# Varying an antibody Fv against an ArsR family protein

The target is a putative regulatory protein of the ArsR family: MSMKDAVFSRDPDDVRAEPAPDLRPVEGPEADEDLARLAKALGHPTRVMILRRVRVRDGCTCTELVGELGLAQSTVSEHLRVLREAGLVHASEGEAPRNPYRADVHRLRRLKALVGSL

The starting Fv, with heavy (H:) and light (L:) chains each numbered sequentially: VH: EVQLVQSGAEVKKPGESLKISCKGSGYSFRHYNIGWVRQMPGKGLEWMGDIDPYNSKIYYSEKFKVQVTISADKSISTAYLQWSSLKASDTAMYYCARIITWYYGLLDYWGQGTLVTVSS VL: DIVMTQTPLSLSVTPGQPASISCRSSQSLVDDDGEDGLHWYLQKPGQSPQLLIYEASYRYEGVPDRFSGSGSGTDFTLKISRVEAEDVGVYYCMQALERPLTFGQGTKVEIK

This is the structural model for those sequences.
């Protein structure tokens, strides 16, 4: 029985807002600033690896990433903070550090569109 | 502000050719597809096709694929819909719309429409 | 092609009362990211269509909060909590999961 899937889908408070789809223009000064912020957040190979793992899973904790990446927990936590501050991942409400992180699919689509406008 | 301005209403006879236009302004034309939507009198909306004006890639509805030609001239931010030989059944309102392709073909801005009337 | 079916095709509403429009697709509209490729448009009399709701549930900028969209997969609903005179027109759902893009038949909303 996959209790992980059932718990994830049955938490209505976990539907707390991921940001709405981003329809803003992909060119102009605000778009350039946004792309720079996103690119800076991904300017470390460990953060790229973390984002790939978090995107593939439906929820991923700092503890799980530590075990998989073989890095110190403080290192993984700092990388997650950088990604979260750029809006690329979100932590669900709950007790840290066990709350899961999820990739923001709308922010990722924004990044792809911004890069594509180059 | 974003605008799509279409060419004016047309009254034509069967067998005549026609090319109608849709000029975009207030945005970067090359980053959005332009779609064409038909509305026959008293009927609903039908997607006819769309074009990527950057690379001129065109996607047609199978229903319209051999009936119309979609094109664009990005140097003047204009998309076109044309018929080589009109039929009375082509009588309809034709809309162009801007498509946000990175959000699953979202038609966010629409032209005012071009009424095409084909009668003898 | 994905067939979109709207019900009802016509709706007469007393001002200030709610309205509900159903849209059903012939196959799931859920994409690889878990979002629904379903949009709602309003065509007011004599006007071009205008975007109301995108990806099933997100209100477009400037759309009043009395409009809401819900549903997922194959069954979707547009609700107007209190219909106003300016809400008269024909409402269309459209799937944009794949080409050809396809619309529902439209639901005409009138004030009684």
């Amino acid at each position: 029985m996959s209790m992980k899937d059932a718990v994830f889908s049955r938490d209505p408070d976990d539907v707390r807002a991921e940001p709405a789809p981003d329809l803003r223009p992909v060119e102009g000064p605000e778009a350039d600033e946004d792309l720079a912020r996103l690119a800076k957040a991904l300017g470390h190979p460990t953060r790229v690896m973390i984002l790939r793992r978090v995107r593939v899973r439906d929820g991923c904790t700092c503890t799980e990433l530590v075990g998989e990446l073989g890095l110190a927990q403080s290192t993984v936590s700092e990388h997650l903070r950088v990604l979260r501050e750029a809006g690329l991942v979100h932590a669900s409400e709950g007790e840290a550090p066990r709350n899961p992180y999820r990739a923001d699919v709308h922010r990722l689509r924004r990044l792809k569109a911004l890069v594509g406008s180059l | 502000e974003v605008q799509l301005v279409q060419s004016g209403a047309e009254v034509k006879k069967p067998g005549e050719s026609l090319k109608i236009s849709c000029k975009g302004s207030g945005y970067s034309f090359r980053h959005y597809n332009i779609g064409w939507v038909r509305q026959m009198p008293g009927k609903g909306l039908e997607w006819m096709g769309d074009i990527d004006p950057y690379n001129s890639k065109i996607y047609y509805s199978e229903k319209f694929k051999v009936q119309v030609t979609i094109s664009a001239d990005k140097s003047i931010s204009t998309a076109y819909l044309q018929w080589s030989s009109l039929k009375a059944s082509d009588t309809a309102m034709y809309y162009c719309a801007r498509i946000i392709t990175w959000y699953y073909g979202l038609l966010d801005y629409w032209g005012q429409g071009t009424l095409v009337t084909v009668s003898s | 092609d994905i067939v979109m079916t709207q019900t009802p095709l016509s709706l007469s509403v007393t001002p200030g009362q709610p309205a509900s429009i159903s849209c059903r697709s012939s196959q799931s509209l859920v994409d690889d990211d878990g979002e629904d490729g379903l949009h709602w448009y309003l065509q007011k009399p004599g006007q071009s269509p205008q975007l109301l709701i995108y990806e099933a549930s997100y209100r477009y900028e400037g759309v009043p909060d009395r409009f809401s969209g819900s549903g997922s997969g194959t069954d979707f609903t547009l609700k107007i909590s209190r219909v106003e005179a300016e809400d008269v027109g024909v409402y269309y759902c459209m799937q944009a999961l794949e080409r050809p893009l396809t619309f529902g038949q439209g639901t005409k909303v009138e004030i009684k």

All structures and mutation effects described here are inferred from computational predictions, not measured.

## CDR-H3, CDR-H1 and the light-chain loops

Round 1 applies H:W102Y/L:E35V to the starting design, the first parent sequence, and the modelled interaction gets weaker. In the parent, H:W102 of CDR-H3 rests against target V26 and A113, while L:E35 of CDR-L1 lies against target H106. The variant cannot be placed reliably on the target, so its contacts are unknown, and this round alone cannot apportion the loss.

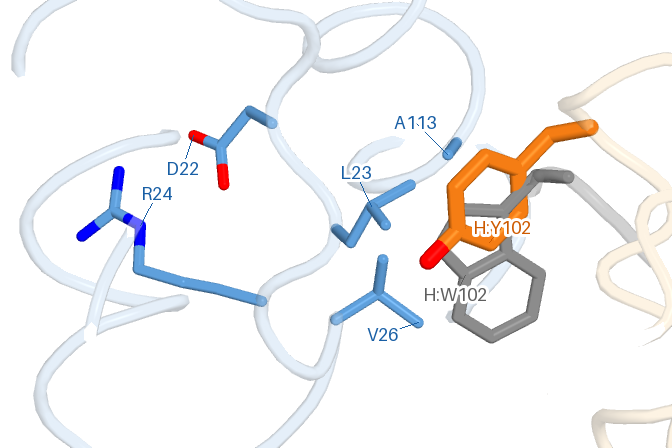
H:W102Y near target L23, V26 and A113, with the old side chain gray, the new one orange and target residues blue. Here and below, any dashes link polar atoms that lie close in one sampled model; only those that persist from model to model count as bonds in the text.

Round 2 tries H:H31K/L:D31E, which is predicted to be damaging. H:H31 in CDR-H1 hydrogen-bonds to target E27 and touches S117, and L:D31 in CDR-L1 forms a salt bridge with target R109. Both replacements carry charges that suit those partners, so charge does not explain the result, and the variant's position is too uncertain to say more.

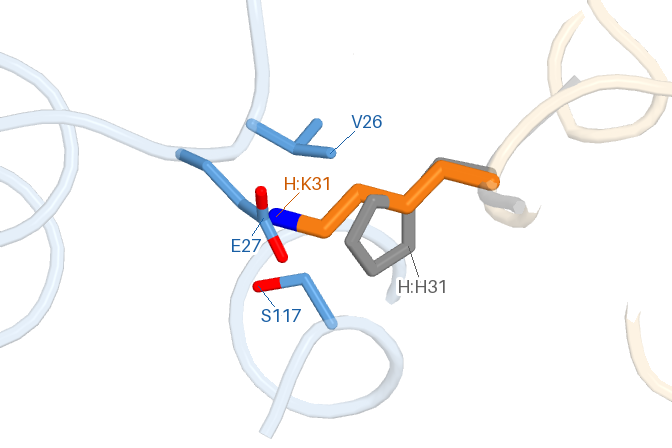
H:H31K, overlaid on the parent's pose, with target V26, E27 and S117.

In round 3, H:Y103D/L:Y58E is expected to be a weaker binder. H:Y103 in CDR-H3 contacts target P21, D22, L23 and R109 and hydrogen-bonds to the D22 backbone. L:Y58 in CDR-L2 covers target A20 and P21. No dependable structure emerges, but carboxylates are probably poor substitutes for rings against this largely nonpolar stretch.

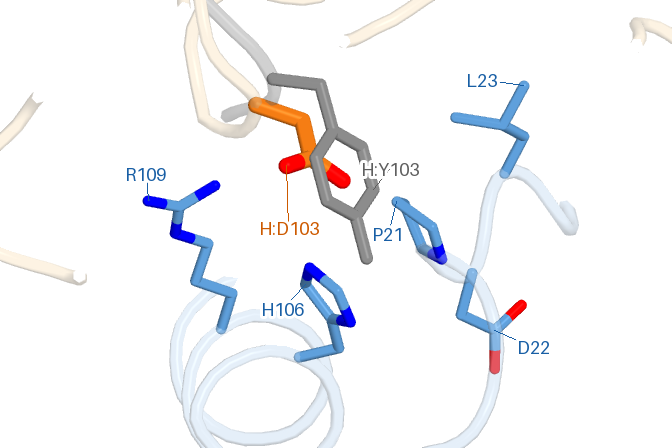
H:Y103D, overlaid on the parent's pose, with target P21, D22, L23 and R109.

Round 4 makes the single mutation L:D33Q, and the modelled interaction weakens. This CDR-L1 aspartate forms salt bridges with target R55 and R109 and sits against V105. The new contacts are unresolved, but glutamine is longer and neutral, so lost charge pairing is a likely cause.

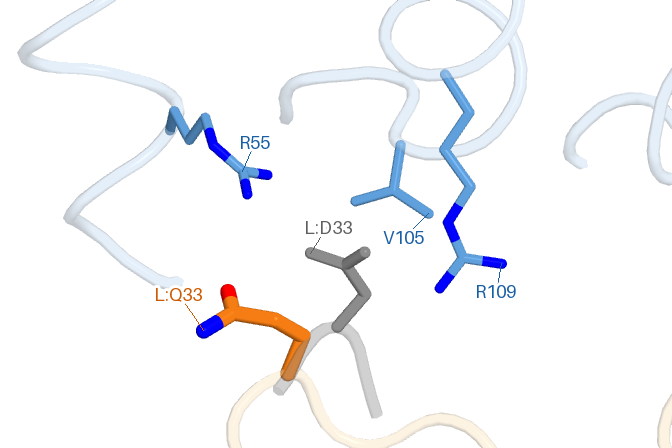
L:D33Q, overlaid on the parent's pose, with target R55, V105 and R109.

## The hydrophobic side chains of CDR-H3

Round 5 tests H:W102Y alone, and it is predicted to be damaging. This mutation could therefore account for round 1, leaving the effect of L:E35V unknown. Although the tyrosine's placement is uncertain, its smaller ring may fail to cover target V26 and A113 as tryptophan does.

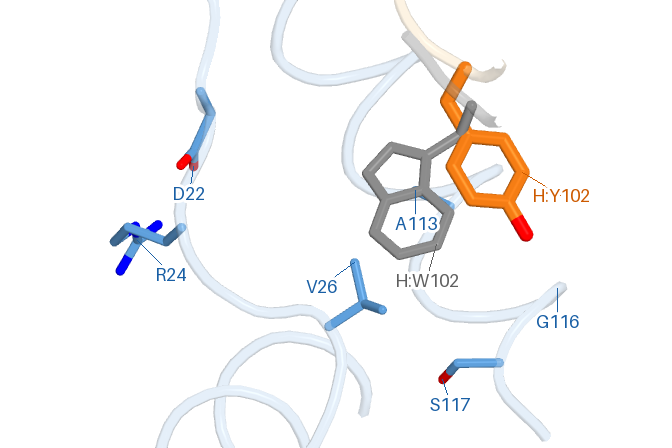
H:W102Y with target R24, V26, A113 and S117.

With H:L106E in round 6, the Fv is expected to be a weaker binder. The parent's leucine meets target L23 in a hydrophobic contact. The variant yields no trustworthy arrangement, but a glutamate here would presumably have to shed water with no opposite charge to compensate.

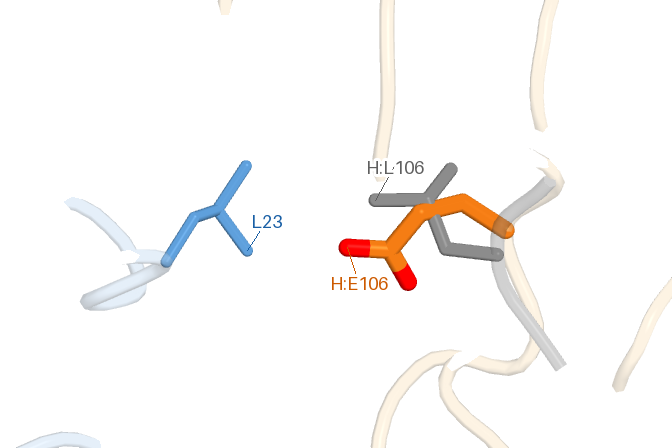
H:L106E, overlaid on the parent's pose, with target L23.

## CDR-H1 and target E27

Round 7 introduces H:S28Y, and the modelled interaction gets weaker. H:S28 hydrogen-bonds to target E27. Tyrosine also has a hydroxyl but holds it much farther from the backbone, which may put that bond out of reach. The predicted structure is too uncertain to confirm this.

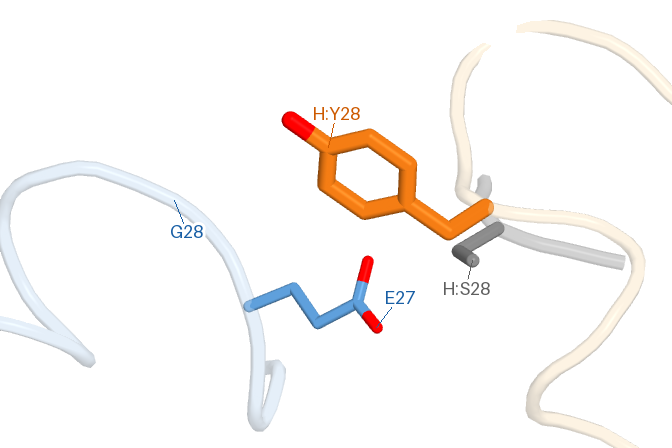
H:S28Y with target E27 and G28.

Round 8, H:S28K/H:Y32H, is predicted to be damaging. It replaces the serine bonded to target E27 and a CDR-H1 tyrosine that only grazes target P25. Lysine could in principle pair with the glutamate, but no reliable geometry shows it doing so, and either mutation could be responsible.

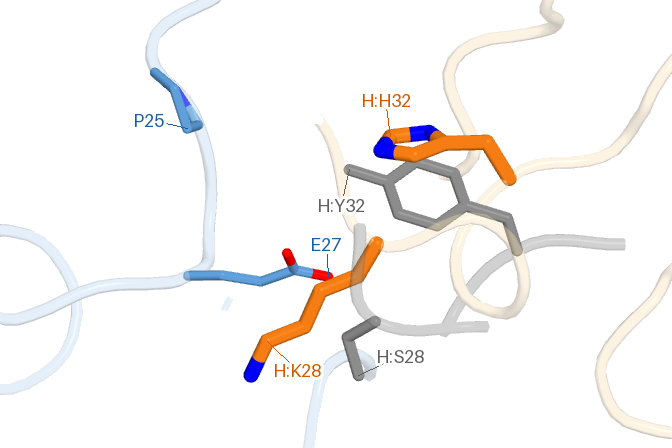
H:S28K/H:Y32H with target P25 and E27.

In round 9, H:S28T/H:Y103R gives a weaker modelled interaction. Threonine keeps a hydroxyl for target E27 but adds a branch, while arginine puts a positive charge where the CDR-H3 tyrosine met target L23 and R109. Repulsion from R109 is plausible, though the new contacts are unknown and the mutations are not separated.

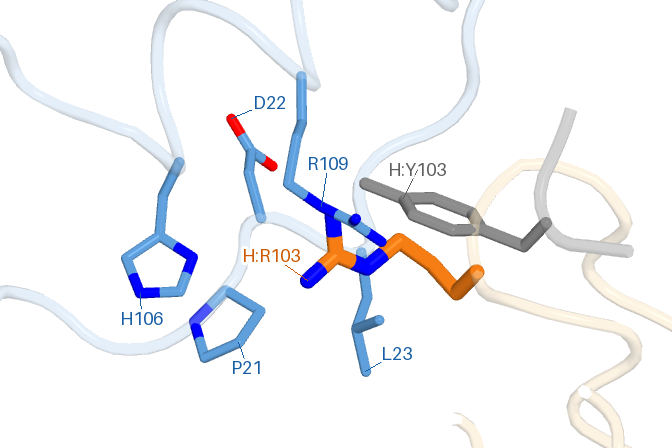
H:Y103R with target P21, L23, H106 and R109.

## Around CDR-H3 and CDR-L1

Round 10 tries H:Y103M/L:E35I, which is predicted to be advantageous. H:M103 keeps the tyrosine's contacts with target P21 and L23, gives up D22 and R109, and adds H106. L:I35 touches target H106, as the glutamate did, and also reaches V105. The Fv shifts, bringing L:E55 against target H106 and taking H:I100 off target L23.

Nonpolar side chains may fit this surface better, although neither mutation can be credited alone. Both are carried forward in the new parent sequence.

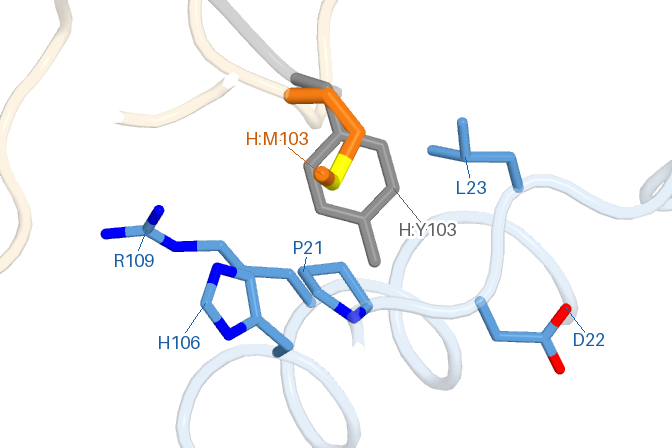
H:Y103M with target P21, D22, L23, H106 and R109.

Round 11 makes H:Y32H/L:D33G, and the modelled interaction gets far weaker. H:Y32 only brushes target P25 and V26, whereas L:D33 pairs with target R55 and R109 and contacts V105. The variant has no clear placement. Losing the aspartate's charge would fit round 4, but H:Y32H also appeared in an unfavorable pair and may contribute.

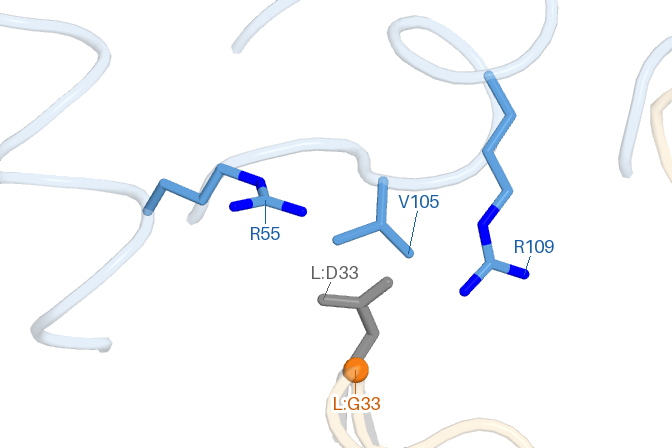
L:D33G, overlaid on the parent's pose, with target R55, V105 and R109.

In round 12, H:H31A/H:M103T is expected to be a much weaker binder. Alanine cannot reproduce the histidine's hydrogen bond to target E27, and threonine is shorter and more polar than the methionine that spans target P21, L23 and H106. Both sites plausibly lose contact, though the resulting complex is poorly defined.

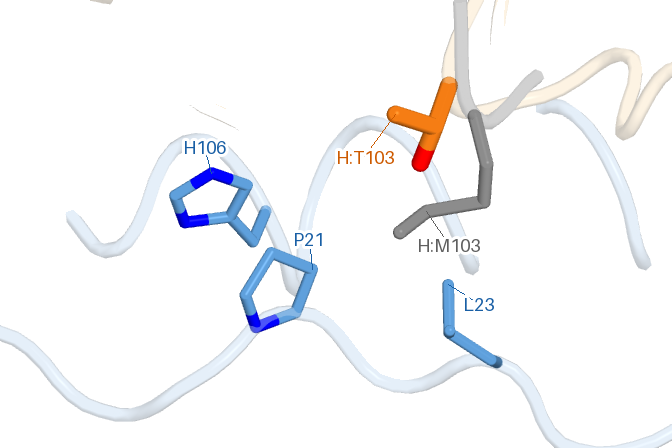
H:M103T with target P21, L23 and H106.

Round 13 brings in H:L106G/L:G34I, predicted to be severely damaging. The first mutation removes the side chain lying against target L23. The second adds bulk at a CDR-L1 glycine that just skims target R10. With no dependable structure, lost hydrophobic contact and altered loop shape both remain possible explanations, since glycine allows backbone angles that other residues resist.

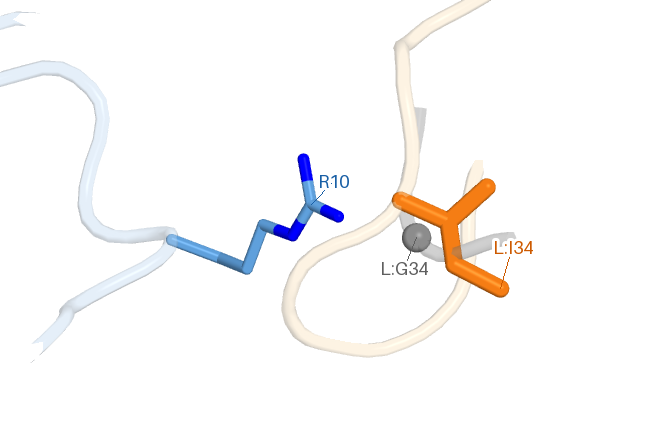
L:G34I, overlaid on the parent's pose, with target R10.

With H:R30A/H:M103I in round 14, the modelled interaction weakens. In the parent, H:R30 of CDR-H1 forms a salt bridge with target E27, which alanine cannot make. Isoleucine stays hydrophobic, but its branched shape may follow target P21, L23 and H106 less easily than methionine. The variant's contacts are undetermined, and either change could matter.

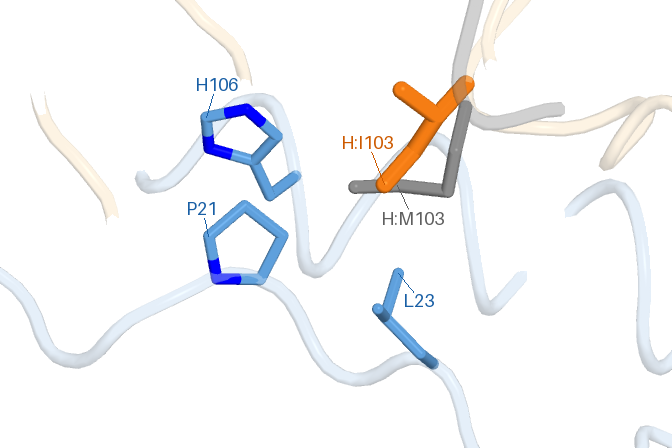
H:M103I with target P21, L23 and H106.

Round 15 tests H:G105P, and the variant is expected to be a stronger binder. Neither glycine nor proline at this CDR-H3 position keeps a consistent contact with the target, so the effect is probably indirect, perhaps through a stiffer loop. As the Fv repositions, H:I100 regains target L23, H:H31 leaves target S117, and H:M103 leaves target P21 and H106. These contacts alone do not explain the gain. The proline joins the parent sequence.

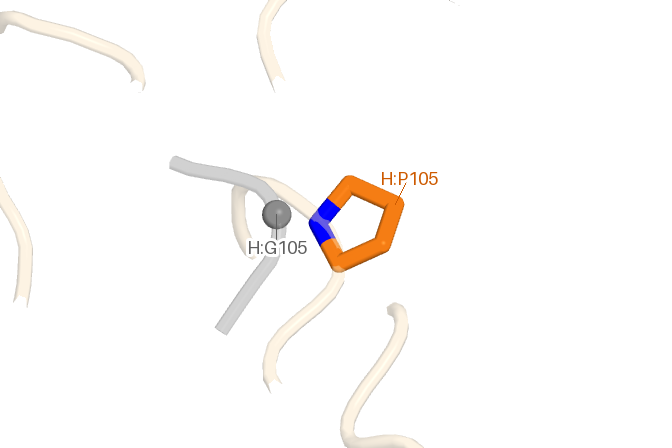
H:G105P, with no target residue near enough to be drawn.

## CDR-H2 and CDR-L1

Round 16 introduces H:Y54K/L:D31E, and the modelled interaction gets far stronger. H:Y54 in CDR-H2 has no persistent target contact, but the lysine forms a salt bridge with target E27. L:E31 retains the aspartate's salt bridge to target R109 with a longer side chain. The Fv moves again: H:Y104 now lies against target R109 and hydrogen-bonds to it, while H:L106 loses target L23 and L:D33 loses its bridge to target R55.

The new lysine bridge is an appealing explanation, but neither mutation is tested alone. L:D31E was also part of the unfavorable pair in round 2, which shows why a pair's result cannot be assigned to each member. Both mutations are kept.

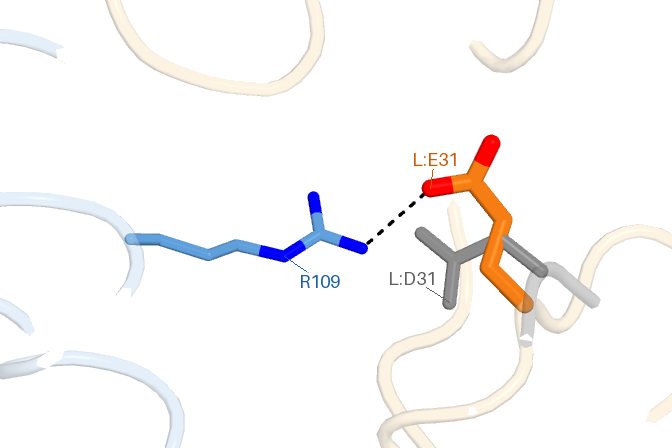
L:D31E with target R109.

## The interface as a whole

The best design is that of round 16, which carries H:Y54K/H:Y103M/H:G105P/L:D31E/L:E35I. It has a confidently modelled interface and is expected to be a far stronger binder than the start.

Its sequence is: VH: EVQLVQSGAEVKKPGESLKISCKGSGYSFRHYNIGWVRQMPGKGLEWMGDIDPKNSKIYYSEKFKVQVTISADKSISTAYLQWSSLKASDTAMYYCARIITWMYPLLDYWGQGTLVTVSS VL: DIVMTQTPLSLSVTPGQPASISCRSSQSLVEDDGIDGLHWYLQKPGQSPQLLIYEASYRYEGVPDRFSGSGSGTDFTLKISRVEAEDVGVYYCMQALERPLTFGQGTKVEIK

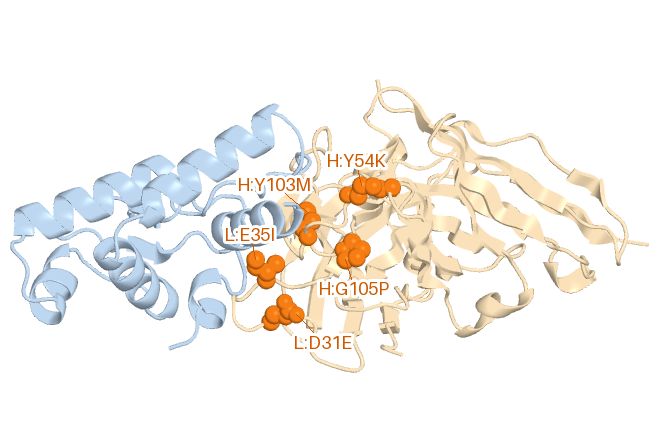
The final complex, with the target pale blue, the binder pale orange and side chains that differ from the start as orange spheres.

The predictions favor nonpolar and aromatic side chains along the target loop from A20 to V26. H:W102 lies along target L23 to V26 and hydrogen-bonds to the R24 backbone. H:I100, H:M103, L:Y60 and the framework residue L:Y54 gather around target L23, while L:Y58 covers target A20 and P21. On the neighboring target helix, V105 and H106 meet the hydrophobic L:I35. Proline is favored at H:105, apparently for its effect on the loop.

They also favor complementary charges at target E27 and R109. The basic H:R30 and H:K54 pair with the glutamate, and the acidic L:E31 and L:D33 pair with the arginine, supported by H:Y104.

The clearest changes to avoid, each predicted to be damaging alone in the starting design, are tyrosine at H:102 or H:28, glutamate at H:106 and neutral glutamine at L:33. Paired mutations argue more tentatively against charged or beta-branched residues at H:103, and against replacing H:R30, H:H31, H:Y32, L:G34 or L:Y58. Overall, the predictions favor a binder that keeps charge away from target L23, offers positive side chains to target E27 and offers negative ones to target R109.